User: The target is a barstar (barnase inhibitor) domain-containing protein from Pseudomonadota: MLLQTVRPNIVQAIRAFRVDDLLSAAQDLGHHFLYANLSSAQTKQEVLEGIAQAFLFPPHFGKNLDALHDCMTDLVNKSGSQSGFVVVLEQLPDSPRFDREAREQLLDVFRDAADFWGERKIPFRCFYSFQ

The starting design is an 80-residue minibinder: SRKERIKAQIAYQRKGLKKRVAKMSPEAGKRLMKKFNEIVERYNNGELTYEELDIELFSLLQEMIREIFKYKREQEAKNQ

Folding the sequences together gives this model.
Amino acid sequence: MLLQTVRPNIVQAIRAFRVDDLLSAAQDLGHHFLYANLSSAQTKQEVLEGIAQAFLFPPHFGKNLDALHDCMTDLVNKSGSQSGFVVVLEQLPDSPRFDREAREQLLDVFRDAADFWGERKIPFRCFYSFQ
Amino acid sequence: SRKERIKAQIAYQRKGLKKRVAKMSPEAGKRLMKKFNEIVERYNNGELTYEELDIELFSLLQEMIREIFKYKREQEAKNQ
Repeated sequence: MLLQTVRPNIVQAIRAFRVDDLLSAAQDLGHHFLYANLSSAQTKQEVLEGIAQAFLFPPHFGKNLDALHDCMTDLVNKSGSQSGFVVVLEQLPDSPRFDREAREQLLDVFRDAADFWGERKIPFRCFYSFQ
Repeated sequence: SRKERIKAQIAYQRKGLKKRVAKMSPEAGKRLMKKFNEIVERYNNGELTYEELDIELFSLLQEMIREIFKYKREQEAKNQ
């Protein structure tokens, strides 16, 4: 089982994993698969917009990191039975308008979400790649 | 009002789902958009609460992701 070699509550680079394989592994475990391709995003606001659209956040989503954290920790209300989450953030920008500090702040939100779900014994694995 | 916010949310999500339909087989796309419309109709008819609508739409999103990657794999296999 592919995901069973990965710690259950972690944020890590996608590395050699294929997104298809992550999807299949999530399906095998009954995990929810949250996928965003961010290849057309250049700014923090565009990244947040892309995530919100991909994950079906409401349209009045505040487009800030606190709002993102609230949405990522509110996922439990969308399902009556949750076995876990696999989150994929593909093609995060690496640009002057979305630099290393912005990337780390965004990824820290997902790390905090992984910890939140971990305290509740729900696996939350987030995988990312850069443009 | 709450009713108007939910109506706007549904319209916004419909637009996003249409973009996803373009990335799957035409048959799966038609089926899943029909399912979306049926879910929304059940909500409008009072058969679903807002919380149940939200759960149903999230489940539909999971189905759409599976169909997109299934179609992508099928297209890749044909190009082998």

Where do they meet?

Model: Binder helix 1 lies against target Q53, A54, L56 and P59. Helix 3 runs from target K78, across the strand holding H32 and F33, to V19, D20 and L23. Every structure and binding outcome here is computed rather than measured.

User: R20->H in the binder would impair recognition of the target. True?

Model: Not true; predicted recognition improves, and this variant becomes the parent for further replacements. In helix 1, arginine hydrogen-bonds to the backbone of target Q53 and A54. Histidine keeps only the A54 bond but also rests against that residue, while binder Q9 and Y12 gain contact with target P58.

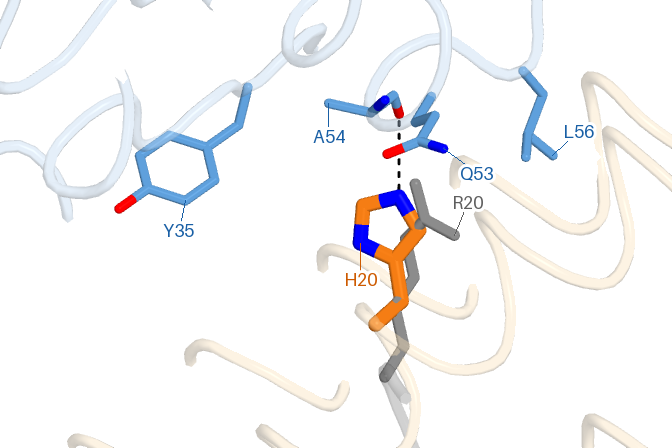
R20->H, with the old side chain gray, the new one orange, and target Y35, Q53, A54 and L56 blue. The close-ups each come from a single predicted structure, whose polar contacts are dashed; the discussion ignores those that don't recur across predictions.

User: Rate D54->P as a modification to binding.

Model: Neutral, the prediction suggests, so the parent stays. This helix 3 position gives up a salt bridge to target K78 and gains no stable contact, so that charge pair seems dispensable.

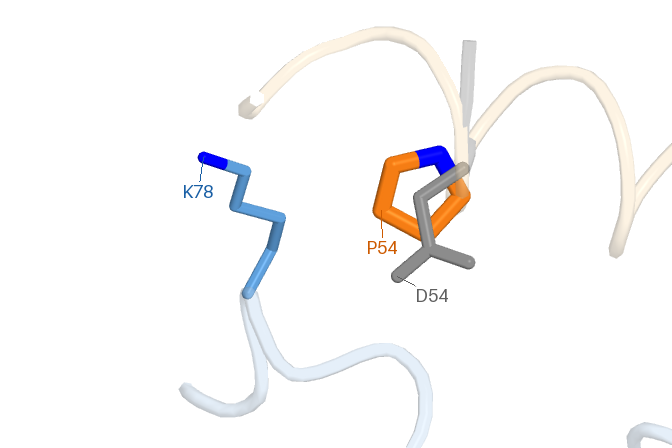
D54->P beside target K78.

User: What does F58->Q do to affinity?

Model: It raises predicted affinity and is carried forward. Phenylalanine in helix 3 lies against target H32, L34 and L75. Glutamine touches H32 and K78 and hydrogen-bonds to H32 and the F55 backbone. Its amide probably satisfies polar groups that a phenyl ring cannot.

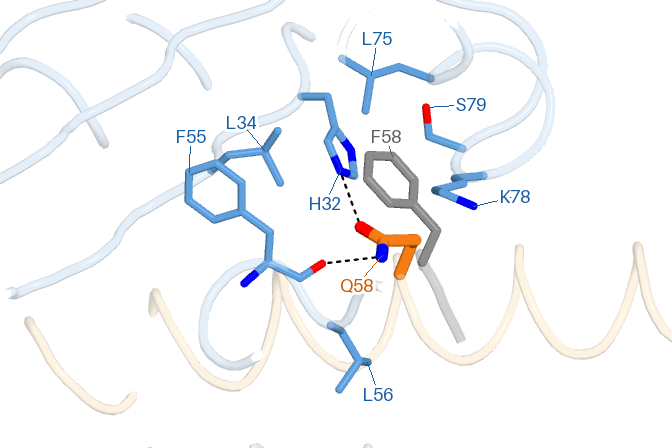
F58->Q among target H32, L34, F55, L75 and K78.

User: Is binding lower or higher after E51->Q?

Model: Neither; computed binding is essentially the same, and the parent is kept. Glutamate in helix 3 only grazes target N77, and glutamine finds no lasting partner.

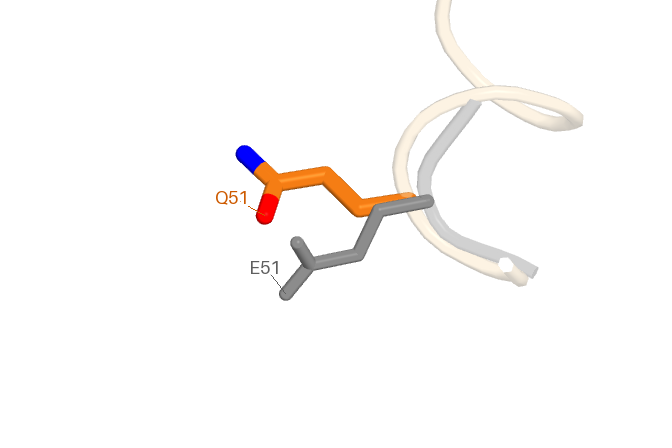
E51->Q, with no target residue near enough to draw.

User: Classify the effect of K23->L + F69->D on binding.

Model: Greatly decreased in the prediction, so both are dropped. Binder K23 in helix 1 just brushes target N37, whereas F69 in helix 3 nestles among target V19, D20, L23 and Y35. The variant cannot be placed reliably. Aspartate plausibly suits neither that greasy patch nor the charge of D20, but the two replacements are not separated here.

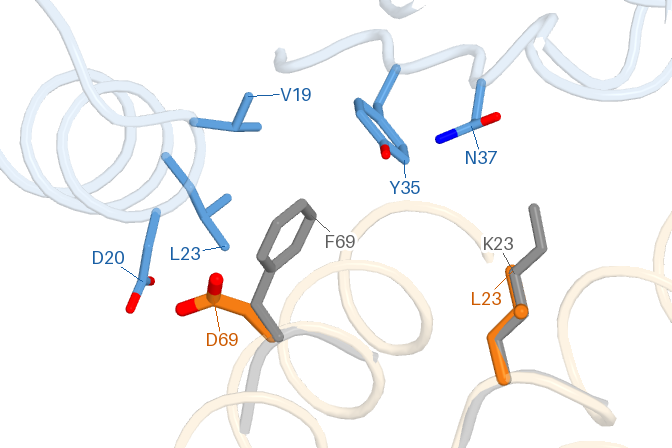
K23->L + F69->D laid onto the parent's pose, near target V19, D20, L23, Y35 and N37.

User: Say what Y12->I + L61->K does to the interaction.

Model: It loosens the modelled interaction sharply, and the parent stands. Tyrosine in helix 1 covers target Q53, P58 and P59, while isoleucine hardly reaches P59. Leucine in helix 3 meets target F55 and L56, while lysine retains only L56. The binder also sits differently. Lost ring packing, a charge beside nonpolar residues, or both could be responsible.

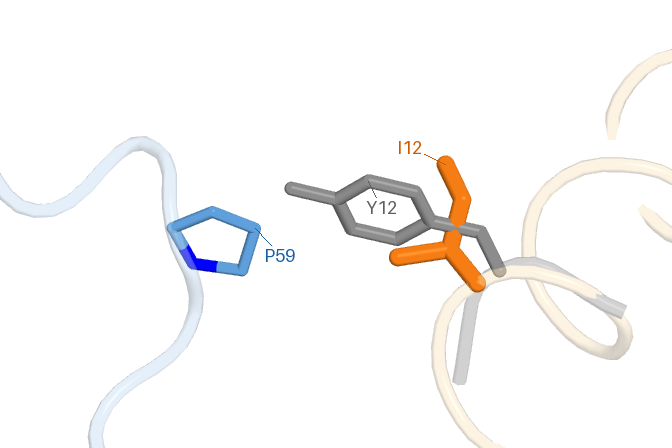
Y12->I near target P59, with the parent laid onto the new pose.

User: F69->W would impair recognition. True?

Model: Not true; predicted recognition stays steady, and F69 remains. Tryptophan touches the same target residues, V19, D20, L23 and Y35, so the patch appears to accept a larger aromatic ring without rewarding it.

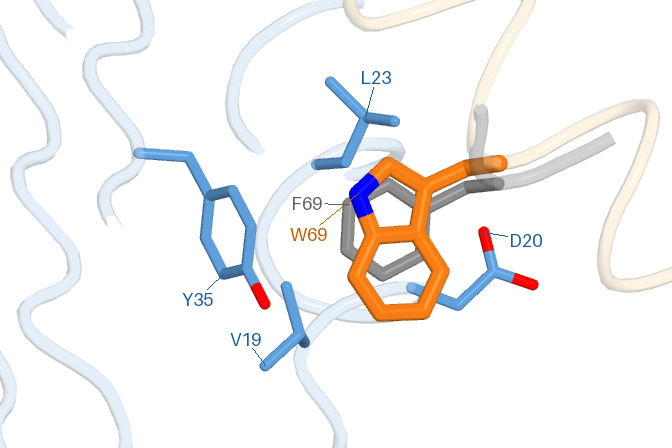
F69->W against target V19, D20, L23 and Y35.

User: How would you rate Y12->R?

Model: Very harmful to predicted binding, so it is set aside. Arginine trades the tyrosine's packing against target Q53, P58 and P59 for hydrogen bonds to the F57 and P58 backbone. Binder H20 also loses its bond to target A54. Aromatic faces pack well against prolines, and the new bonds apparently cannot substitute.

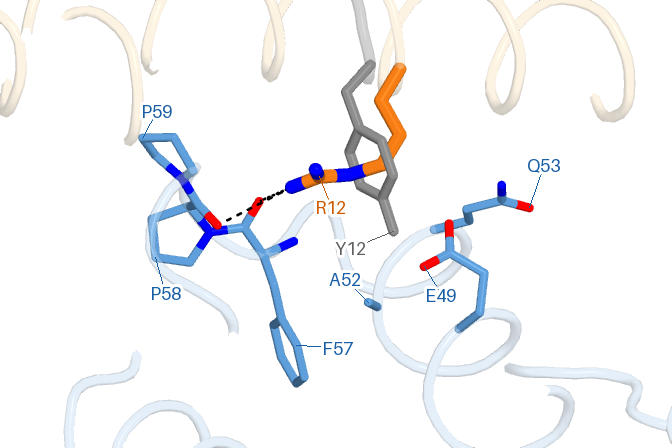
Y12->R near target Q53, F57, P58 and P59.

User: What does Q58->L do to affinity?

Model: It lowers expected affinity, and Q58 stays. Leucine still touches target H32 but cannot make glutamine's hydrogen bonds to H32 and the F55 backbone. Together with the phenylalanine comparison, this suggests a preference for polarity here.

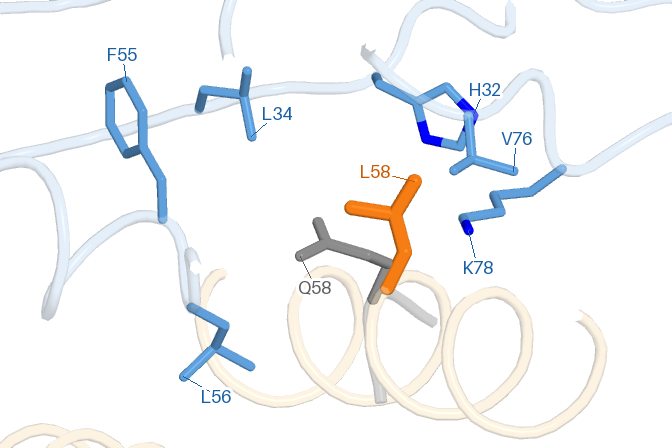
Q58->L among target H32, L34, F55 and K78.

User: Is binding lower or higher after F69->L?

Model: Much lower, as modelled, so the parent is retained. Leucine keeps target V19, D20 and L23 but misses Y35, and binder I65 comes away from target L23. Leucine may be too short to span the patch.

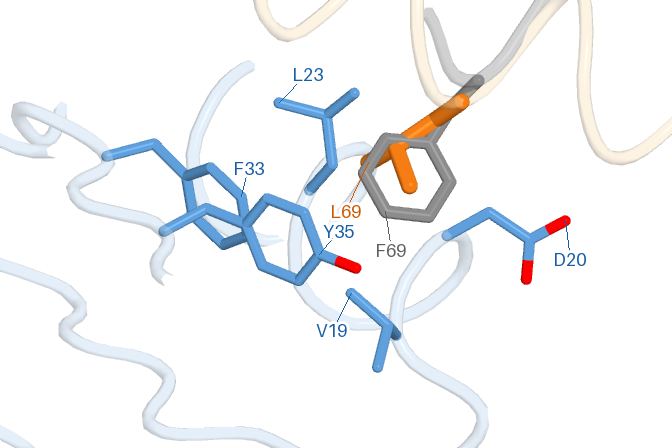
F69->L with target V19, D20, L23, F33 and Y35.

User: Classify binding after Q62->V as increased, decreased or unchanged.

Model: Strongly decreased in the prediction, and Q62 is kept. This helix 3 glutamine lies against target H32 and F33 and hydrogen-bonds to the F33 backbone. Valine merely skims Q27 and F33, while binder Q13 and L17 lose contacts with target L56. A short, nonpolar side chain presumably cannot anchor the helix to the strand.

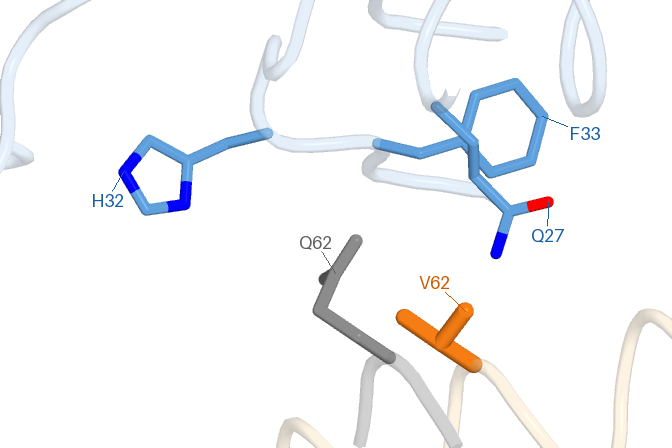
Q62->V beside target Q27, H32 and F33.

User: Say what F69->M does to the interaction.

Model: It loosens the computed interaction and is not adopted. Methionine holds target V19, L23 and Y35 but loses D20, and a new salt bridge from binder K72 to target E90 does not make up the difference. Reaching Y35 may explain why it costs less than leucine.

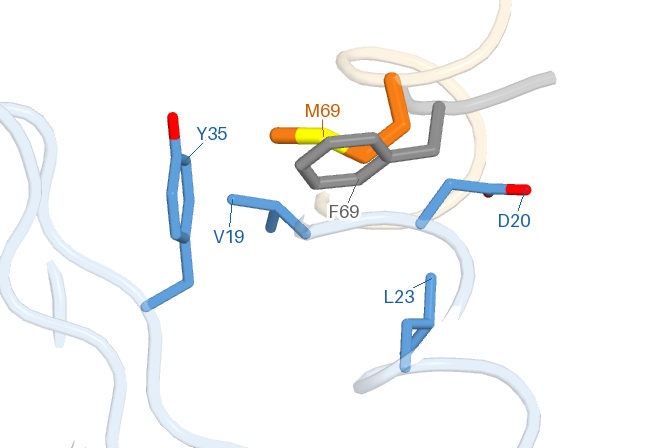
F69->M against target V19, D20, L23 and Y35.

User: K19->D would impair recognition. True?

Model: Not true; recognition is predicted to hold, and the parent is unchanged. Lysine in helix 1 hydrogen-bonds to target Q53, while aspartate makes no persistent contact. That bond seems to contribute little.

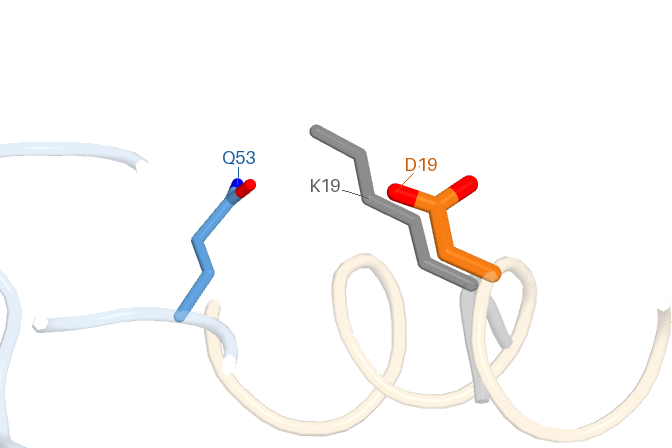
K19->D beside target Q53.

User: Rate H20->L as a modification.

Model: Neutral for predicted binding, so H20 stays. Leucine gives up both the packing and the backbone hydrogen bond at target A54. Histidine's earlier advantage may therefore owe more to removing the long, charged arginine than to those contacts.

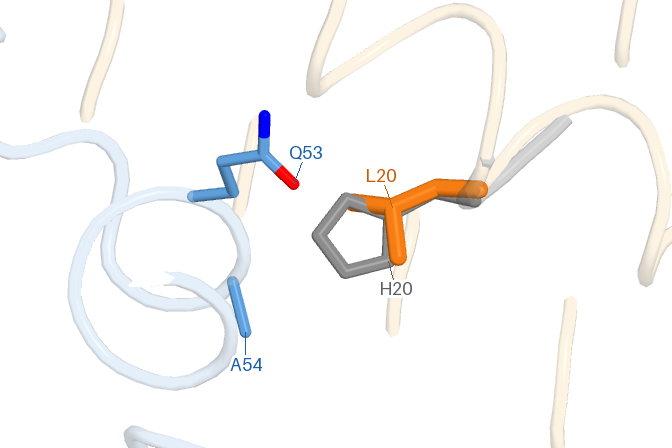
H20->L near target Q53 and A54.

User: What does L17->W do to affinity?

Model: It lowers modelled affinity steeply and is discarded. Both side chains reach from helix 1 to target L56, but with tryptophan, binder Y12 loses target Q53 and P58, and binder H20 loses its bond to A54. The bulky ring probably wedges the helix away.

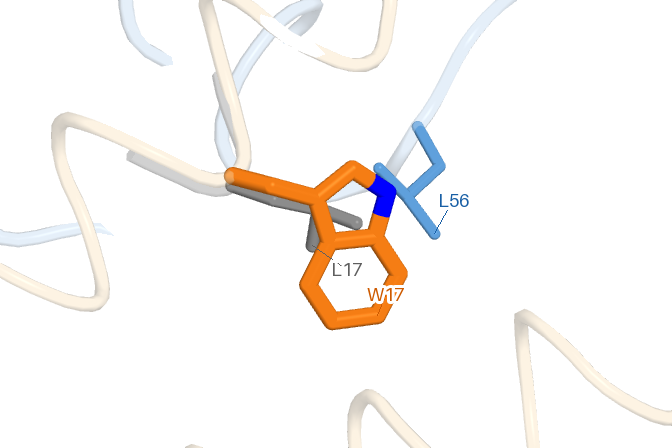
L17->W against target L56.

User: Is binding lower or higher after E51->D + D54->P?

Model: Higher, by prediction, making this the parent. Position 51 loses its faint contact with target N77, and proline rests against target K78 as D54 does in the outgoing parent. Nearby, binder I55 gains a backbone-to-backbone hydrogen bond with K78, and both I55 and Q58 meet target S79. This end of helix 3 may settle better against the target. Proline alone was neutral in an earlier parent and D51 has no separate variant, so neither can take the credit.

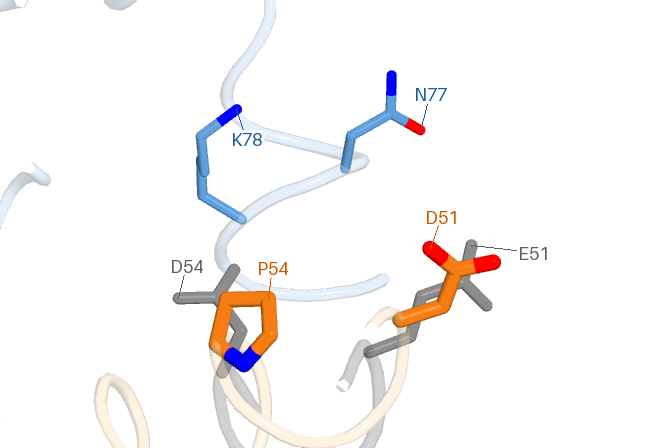
E51->D + D54->P near target N77 and K78.

User: Classify the effect of Q62->M.

Model: Computed binding is greatly decreased, so Q62 remains. Methionine touches target Q27 and F33 but forfeits glutamine's hydrogen bonds to H32 and the F33 backbone. The bond from binder I55 to target K78 also disappears. Since valine suffers too, the amide seems to matter more than length alone.

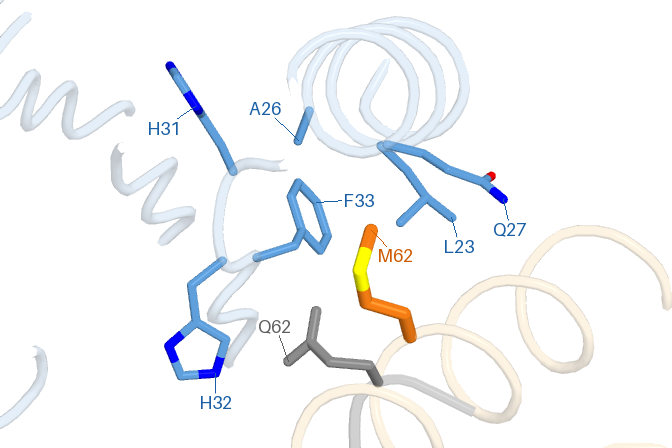
Q62->M among target L23, Q27, H32 and F33.

User: Say what L17->V does to the interaction.

Model: It tightens the predicted interaction and is kept. Valine preserves the contact with target L56, which now packs against binder M64 instead of Q13. Given the tryptophan result, a smaller side chain plausibly lets the helices close around L56.

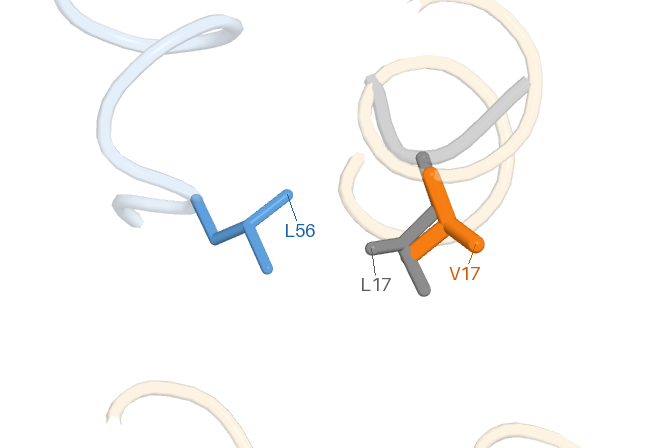
L17->V against target L56.

User: Which design is best overall?

Model: The one carrying L17->V + R20->H + E51->D + D54->P + F58->Q. It has a confidently modelled interface and is predicted to bind far better than the start: SRKERIKAQIAYQRKGVKKHVAKMSPEAGKRLMKKFNEIVERYNNGELTYDELPIELQSLLQEMIREIFKYKREQEAKNQ

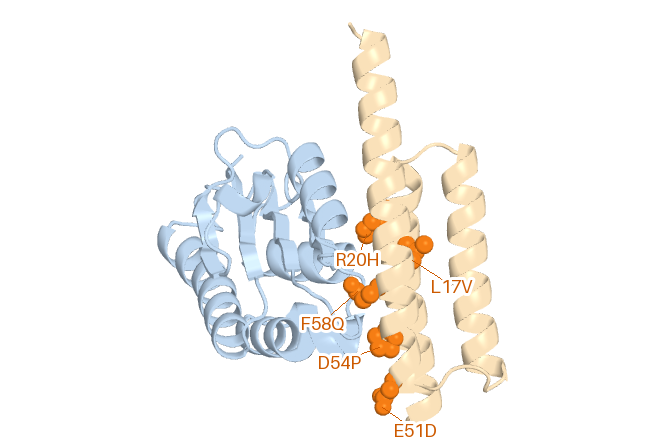
The final complex, with the target pale blue, the binder pale orange and side chains that differ from the start as orange spheres.

User: What does this target want from a binder?

Model: The predictions favor aromatic rings at two binder positions: 12, against target P58 and P59, and 69, where phenylalanine or tryptophan spans target V19, D20, L23 and Y35. They favor glutamines at 58 and 62, hydrogen-bonding to target H32 and the backbone of F55 and F33. Around target L56 they favor nonpolar packing, with a compact valine at 17 alongside binder L61 and M64. D51 and P54 are preferred as a pair near target K78, and histidine or leucine over arginine at 20, while position 19 tolerates a charge reversal.

They argue against bulk at 17, nonpolar side chains at 58 or 62, and giving up either ring. A charge at 61 is also suspect, though it appears only alongside another replacement.